Researcher: What does the binder cover on this target, a bacterial DUF4325 domain-containing protein?

Modeller: One face with two characters. Part is greasy, with leucines and alanines from a helix and a strand, and part is polar, with loop serines and threonines and two helix lysines. The binder is a nanobody whose three CDR loops lie over that face. Both the structures and the direction of every binding change here are computed predictions, and no measurement has confirmed them.

Researcher: Here are the two chains, each numbered sequentially from its first residue.

Target: MIIQLNKFGTTLTSRQDGKEACNAYSSTLGSVADNEEIKIDFDGVVTFTPSWADEFITPILKIYGNRVKLMSTNNPSVNATLKLLAKIG

Starting nanobody: QVQLQESGGGSVQAGGSLTLSCAASGYTFSDGLYGWFRQAPGKENEGVAAIIVRNGFTTYADSVKGRFTISRDNAKDTVYLRMNSLKPEDTAIYYCASLGPNYFDEDDEDYWGQGTQVTVSS

The predicted pose of the binder on its target:
Amino acid sequence: MIIQLNKFGTTLTSRQDGKEACNAYSSTLGSVADNEEIKIDFDGVVTFTPSWADEFITPILKIYGNRVKLMSTNNPSVNATLKLLAKIG
Amino acid sequence: QVQLQESGGGSVQAGGSLTLSCAASGYTFSDGLYGWFRQAPGKENEGVAAIIVRNGFTTYADSVKGRFTISRDNAKDTVYLRMNSLKPEDTAIYYCASLGPNYFDEDDEDYWGQGTQVTVSS
């Protein structure tokens, strides 16, 4: 399964919008097979922030764990946000 | 080798303000991604704010958005965290970090300061 974040817009900044996107996608996620990978595609995203990510990415990571693959991007907003959200031990 | 030194921590009453400083040395500041992280007693580290020095892009954790401001002074190789409207739950050790700018590169290294204590009393 590939989740194209640009389908929710190019400016992914508000917690409300991230929560709504997660709720809208929940039924599609429920159909993922037990061994199926979930790929997050950042192509087309201009701005990506921790508020939006925490409502969309974080729940998916908690449920599916290492089956979630974040597709590489050179977008600085995405890279900074992912670094900020990463648990640093 | 990057060396990071935090300063500006201390004790303040709820609703007060503090500004933390992070002086960087030993590496090229202008290419850096810098962040502030915090660890409260019994809690895991959490990201607070980050800045891309080259273009000034900033991003924040939701819990501090609107209250905290990350900024830079390229002439002093320094990153700041201005903290307003402080709450008791902001009490933590605050760490500055020089973050490898590419999350997807396994060879990126993060470098950490020693931390500065912020205590907010009710």

Researcher: The first change is A50G, in CDR2. Ala50 only just reaches the target's Leu84. Is predicted binding increased, decreased or unchanged?

Modeller: Increased, by a large predicted margin, so A50G is carried forward. The nanobody shifts on the target. Gly50 sits near Leu84 and Ile88, the binder's Leu33 and Ile52 now reach Leu84, and Phe57 meets Thr49. Phe37 loses Leu84, Ile52 loses Pro76 and Thr59 loses Pro50. Probably the smaller residue lets the neighbouring side chains settle closer to the helix.

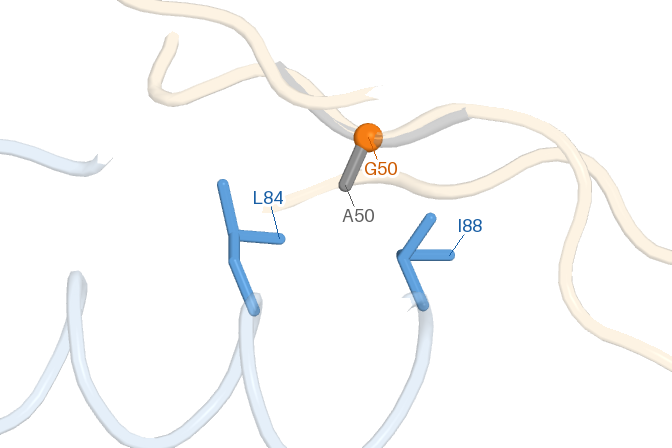
A50G in close-up, with the old side chain gray, the new one orange, and the target's Leu84 and Ile88 blue. Throughout, dashed lines are the polar contacts of just the one model drawn; a bond that most other predictions lack is treated as absent in the text.

Researcher: Next is F104I, in CDR3. Phe104 lies against the target's Leu70, Met71, Ser72, Thr73 and Leu82, and its backbone hydrogen-bonds to Asn79. I'm tempted to drop this design. Would I miss a better binder?

Modeller: No, drop it; predicted binding falls far below the best design so far. Ile104 has no steady contact with the target. Tyr103 also loses its backbone hydrogen bond to Asn79, and Asp108 its salt bridge with Lys83. A new salt bridge from Asp107 to Lys87 doesn't compensate. Isoleucine is smaller and lacks the aromatic ring, which likely leaves this patch poorly covered.

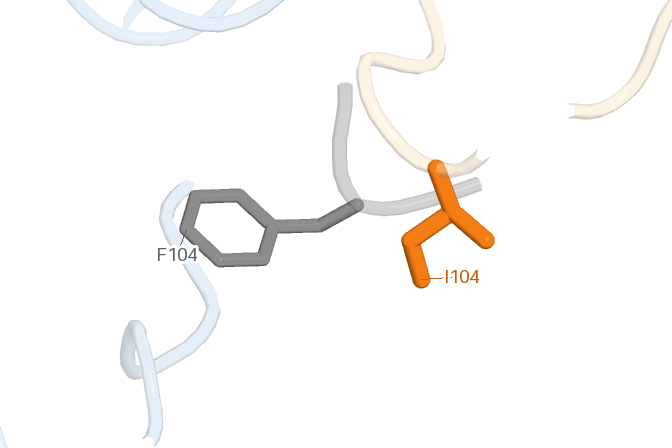
F104I in close-up, with no target residue close enough to be drawn.

Researcher: Now T58S/L99F. Thr58, in CDR2, is just within reach of Pro50, and Leu99, in CDR3, rests on Lys83 and Lys87. Up, down or flat?

Modeller: Up, in the predictions, and both changes are kept. Phe99 stays on Lys87 but leaves Lys83, while Ser58 lies near Pro50 and Leu84. Elsewhere, Thr59 reaches Leu85, Tyr103 reaches Ala86, and the backbone of Asn102 hydrogen-bonds to Lys83. Asp110 gives up its salt bridge with Lys83. An aromatic ring can sit well against a lysine, which may help, but the two changes can't be separated.

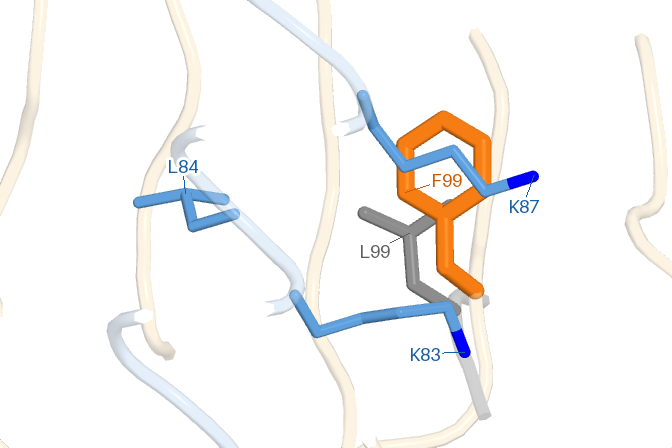
L99F in close-up, with the target's Lys83, Leu84 and Lys87.

Researcher: The next design is L33P/G50A/F57Y/F99L. Leu33, in CDR1, touches Ala80, Lys83 and Leu84; Gly50 is near Leu84 and Ile88; Phe57, in CDR2, covers Thr49 and Pro50; Phe99 covers Lys87. How does predicted binding change?

Modeller: It decreases. Pro33 and Tyr57 keep the old contacts, Ala50 presses on Leu84 and Ile88, and Leu99 touches both lysines. Asp110 even regains its salt bridge with Lys83. Thr59 loses Leu85, and Pro101 loses a backbone hydrogen bond with Ala80. Those losses may matter, but the contacts don't clearly explain the drop or single out one change.

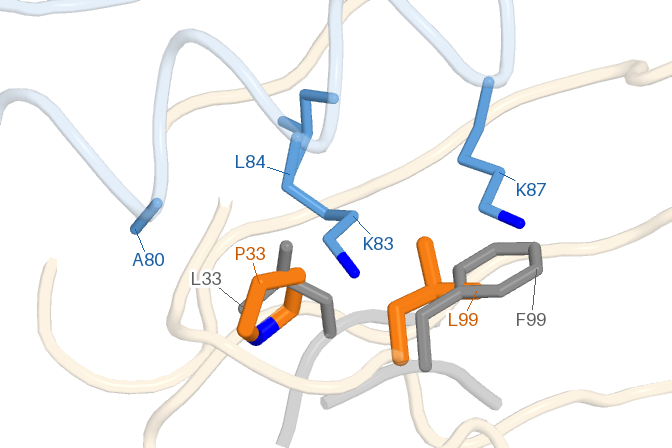
L33P and F99L in close-up, with the target's Ala80, Lys83, Leu84 and Lys87.

Researcher: Consider Y34E/G50T/S58N/F104V. Tyr34, in CDR1, grazes Leu84; Gly50 is near Leu84 and Ile88; Ser58 is near Pro50 and Leu84; Phe104 covers the stretch from Leu70 to Thr73, plus Leu82. Should I drop it, or would that lose a better binder?

Modeller: Drop it; predicted binding is far weaker than for the best design so far. The model can't place this variant reliably, so there are no new contacts to read. Valine is smaller than phenylalanine and has no ring, which may expose the patch under position 104, but four changes came together.

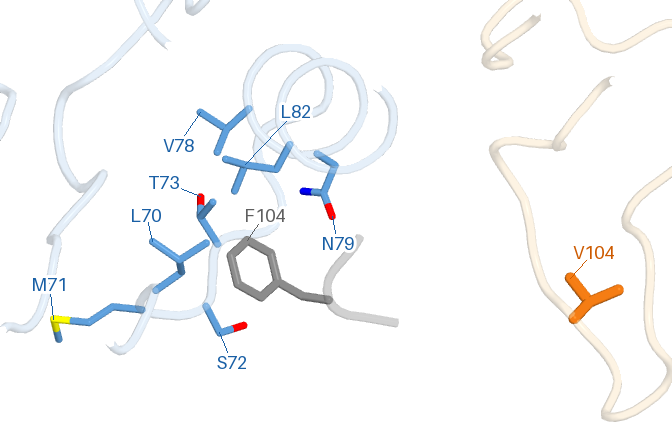
F104V laid onto the earlier design's pose, with the target's Leu70, Met71, Ser72, Thr73, Val78, Asn79 and Leu82.

Researcher: Then F99E/G100Y/N102D/F104L, all in CDR3. Phe99 covers Lys87, the backbones of Gly100 and Asn102 hydrogen-bond to Lys83, and Phe104 holds its usual patch. Up, down or flat?

Modeller: Down, and steeply, by prediction. Again no reliable placement emerges. Two new acids near two lysines look attractive on charge alone, so that attraction evidently doesn't make up for whatever the set loses. Which change does the harm is unresolved.

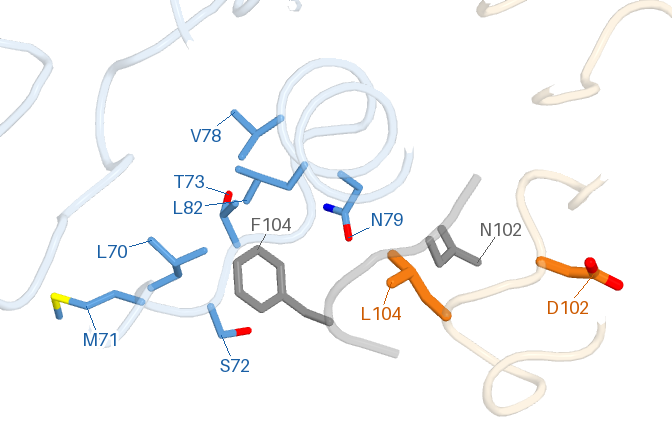
F104L and N102D laid onto the earlier design's pose, with the target's Leu70, Met71, Ser72, Thr73, Val78, Asn79 and Leu82.

Researcher: What about I52L/F57Q/G100Q/F104I? Ile52, in CDR2, touches Pro50, Ala80 and Leu84; Phe57 covers Thr49 and Pro50; Gly100 offers its backbone to Lys83; Phe104 is as before. Increased, decreased or unchanged?

Modeller: Decreased, with a large predicted loss and no dependable pose. F104I alone was already predicted to be very damaging in an earlier background, so it could account for much of this. The other three changes remain untested on their own.

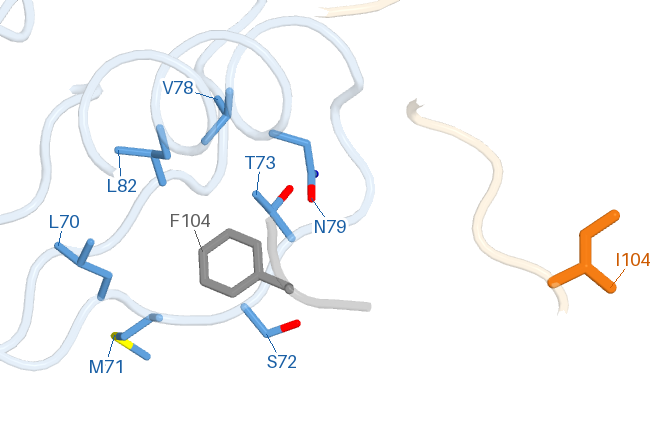
F104I laid onto the earlier design's pose, with the target's Leu70, Met71, Ser72, Thr73, Val78, Asn79 and Leu82.

Researcher: Next, F57G/F99Y/P101N/Y103R. Phe57 and Phe99 are as described. Pro101, in CDR3, shares a backbone hydrogen bond with Ala80. Tyr103 lies on Leu70, Asn79, Leu82, Lys83 and Ala86, with a backbone hydrogen bond to Asn79. Would skipping this design cost me a better binder?

Modeller: No, skip it; the predictions put it far below the best design so far, and its pose is unreliable. Arginine at 103 would bring positive charge towards Lys83, a plausible source of repulsion, while glycine at 57 removes a whole ring. The effects can't be divided.

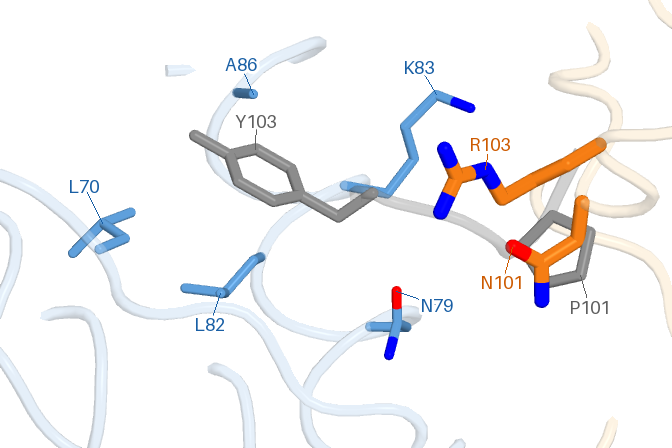
Y103R and P101N laid onto the earlier design's pose, with the target's Leu70, Asn79, Leu82, Lys83 and Ala86.

Researcher: F57W comes alone. Phe57 covers Thr49 and Pro50. Up, down or flat?

Modeller: Flat, by prediction, so the best design so far keeps Phe57. Trp57 holds Thr49 and Pro50 and adds Thr47. The larger ring reaches further, but the extra contact seems to bring little; either aromatic appears to serve here.

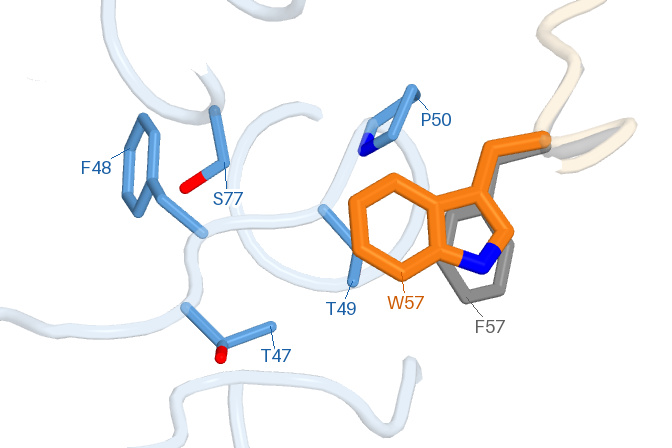
F57W in close-up, with the target's Thr47, Phe48, Thr49, Pro50 and Ser77.

Researcher: Now F57W/T59L/E106D/E109D. Thr59, in CDR2, touches Leu84, Leu85 and Ile88. Glu106 and Glu109, in CDR3, have no steady contact. How does predicted binding change?

Modeller: It increases, and all four changes are carried forward. Trp57 again adds Thr47. Leu59 keeps its three contacts and gains Pro50 and Asp54. Asp106 forms a salt bridge with Lys83, while Asp109 still touches nothing steadily. Since F57W alone was flat, the gain probably needs the other changes; greasy Leu59 and the new charge pair are both candidates.

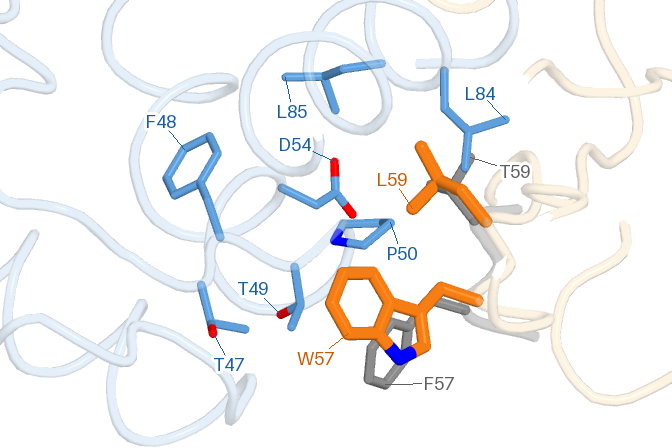
T59L and F57W in close-up, with the target's Thr47, Phe48, Thr49, Pro50, Asp54, Leu84 and Leu85.

Researcher: On that design, G100Q/F104L. Gly100 makes its backbone hydrogen bond to Lys83, and Phe104 covers Leu70 through Thr73 and Leu82. Should it stay on the panel?

Modeller: No; predicted binding drops a long way. Leu104 keeps only Ser72, and Gln100 merely comes near Lys83. The backbone hydrogen bonds from Asn102 to Lys83 and from Tyr103 to Asn79 disappear too. Leucine is greasy but not aromatic, and probably covers too little here, though G100Q may contribute.

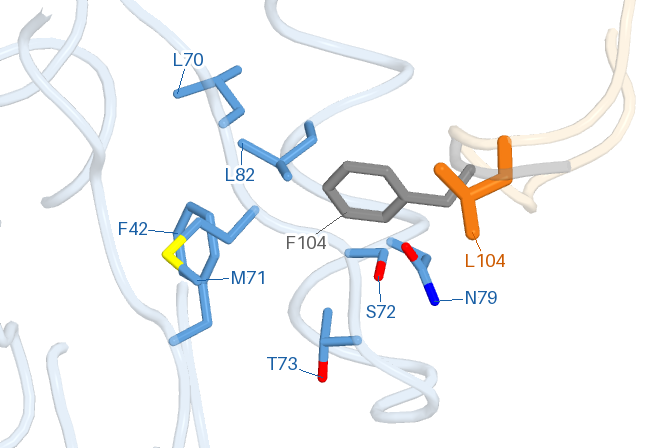
F104L in close-up, with the target's Phe42, Leu70, Met71, Ser72, Thr73, Asn79 and Leu82.

Researcher: L59I/N102Q/Y103H/D106N: Leu59 covers Pro50, Asp54, Leu84, Leu85 and Ile88; Asn102 makes a backbone hydrogen bond to Lys83; Tyr103 has its broad contacts; Asp106 pairs with Lys83. Up, down or flat?

Modeller: Far down, in the predictions. Ile59 loses only Pro50. His103 keeps just a backbone hydrogen bond, now to Lys83, and Phe104 loses Met71, Ser72 and Thr73. Asn106 also hydrogen-bonds to Lys83 through its backbone, but has no charge to pair with it. The lost tyrosine contacts look most costly, though that isn't isolated.

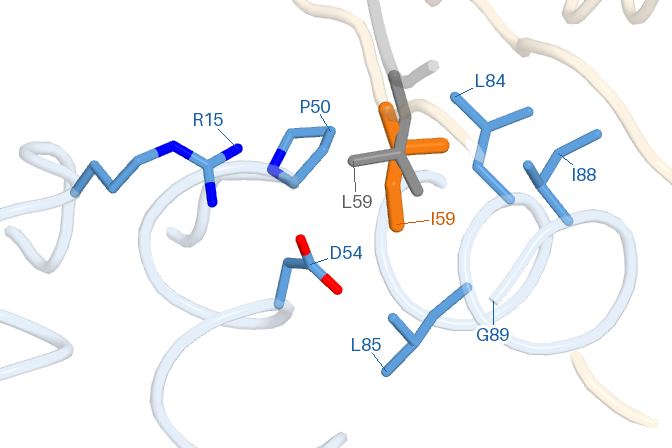
L59I in close-up, with the target's Arg15, Pro50, Asp54, Leu84, Leu85, Ile88 and Gly89.

Researcher: F99Y/Y103L next. Phe99 sits on Lys87, and Tyr103 spans Leu70, Asn79, Leu82, Lys83 and Ala86. Is predicted binding increased, decreased or unchanged?

Modeller: Decreased, by a wide margin. Tyr99 keeps Lys87, but Leu103 retains only Leu82 and Lys83 and loses its backbone hydrogen bond. Phe104 lets go of Leu70, Thr73 and its own bond to Asn79. Suspicion falls on Y103L, since leucine is smaller and has no ring.

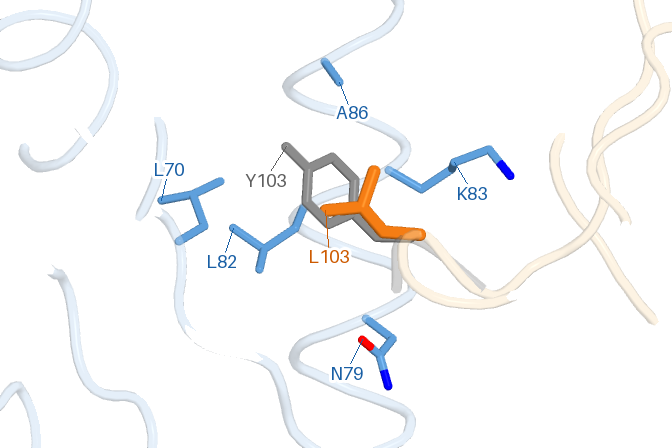
Y103L in close-up, with the target's Leu70, Asn79, Leu82, Lys83 and Ala86.

Researcher: And W57Y/G100Q/Y103T/D110L? Trp57 covers Thr47, Thr49 and Pro50; Gly100 and Tyr103 are as before; Asp110, in CDR3, has a salt bridge with Lys87. Do I lose a better binder by dropping it?

Modeller: No, drop it; binding is predicted to be much weaker, and no trustworthy pose results. Threonine is far smaller than tyrosine, and leucine can't replace the charge of Asp110. Either could hurt, but the set doesn't tell them apart.

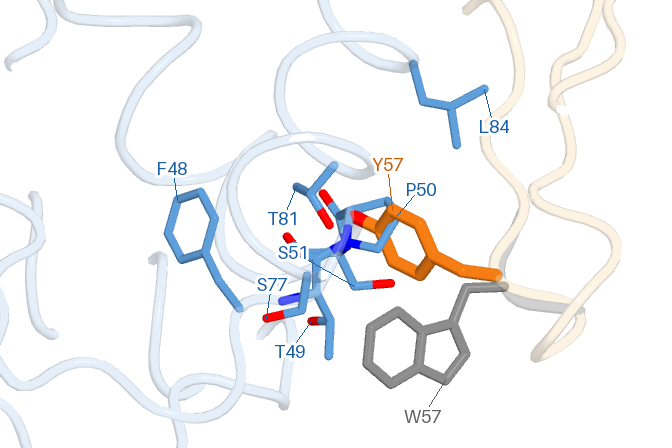
W57Y laid onto the earlier design's pose, with the target's Phe48, Thr49, Pro50, Ser51, Ser77, Thr81 and Leu84.

Researcher: P101I/F104L: Pro101 lies close to Asn79 and Ala80, and Phe104 is on its patch. Up, down or flat?

Modeller: Down, with a large predicted drop. Ile101 stays near both residues and approaches Lys83. Leu104 again keeps only Ser72. Tyr103 loses Ala86 and its bond to Asn79, and Asp106 loses Lys83. Poor coverage by leucine at 104 is the likelier reason, with P101I unresolved.

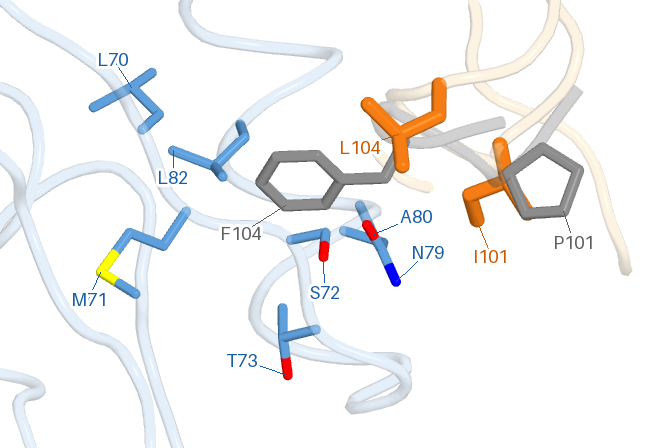
F104L and P101I in close-up, with the target's Leu70, Met71, Ser72, Thr73, Asn79, Ala80 and Leu82.

Researcher: Last, F104N alone, replacing the same Phe104 contacts. How does predicted binding change?

Modeller: It decreases, plainly. Asn104 comes near Ser72 and little else, Tyr103 leaves Lys83, and Asp106 loses its salt bridge there. A small polar side chain probably can't replace a greasy ring over Leu70, Met71 and Leu82.

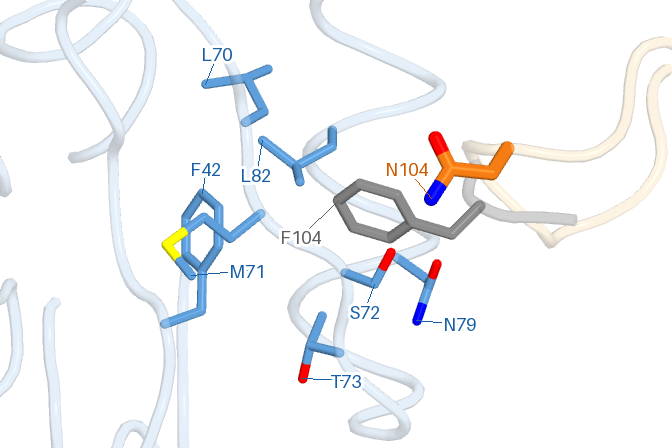
F104N in close-up, with the target's Phe42, Leu70, Met71, Ser72, Thr73, Asn79 and Leu82.

Researcher: Which design finishes best?

Modeller: The one carrying A50G, F57W, T58S, T59L, L99F, E106D and E109D, predicted to bind far better than the start.

Final nanobody: QVQLQESGGGSVQAGGSLTLSCAASGYTFSDGLYGWFRQAPGKENEGVAGIIVRNGWSLYADSVKGRFTISRDNAKDTVYLRMNSLKPEDTAIYYCASFGPNYFDDDDDDYWGQGTQVTVSS

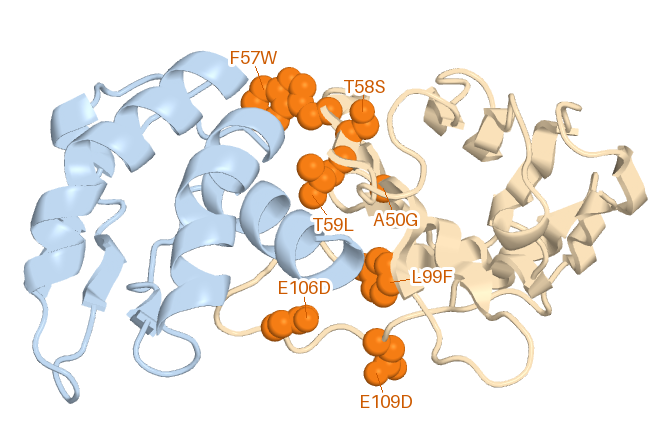
The whole final complex, with the target pale blue, the binder pale orange, and side chains that differ from the start as orange spheres.

Researcher: So what does this target want from a binder?

Modeller: The predictions favor a large aromatic at 104, over Leu70 to Thr73 and Leu82. Isoleucine and asparagine each fail there alone, and leucine and valine fail in company. They also favor keeping Tyr103 across Leu70, Asn79, Leu82, Lys83 and Ala86; arginine, histidine, leucine and threonine all appear in losing sets, though never alone.

In CDR2, glycine at 50 is favored beside Leu84 and Ile88, and bulkier residues there came only in losing sets. Phenylalanine and tryptophan look equivalent at 57, against Thr49 and Pro50. Leucine at 59 suits the greasy stretch of Leu84, Leu85 and Ile88, though its gain was shared.

Lys83 and Lys87 invite acids, such as Asp106 and Asp110, and Phe99 can rest on Lys87. Charge looks like a supplement, though, not a substitute for the aromatic contacts. Best avoided are small or polar replacements at 104 and added positive charge near the lysines. Changes at Gly100 are a risk too, having appeared only in losing combinations.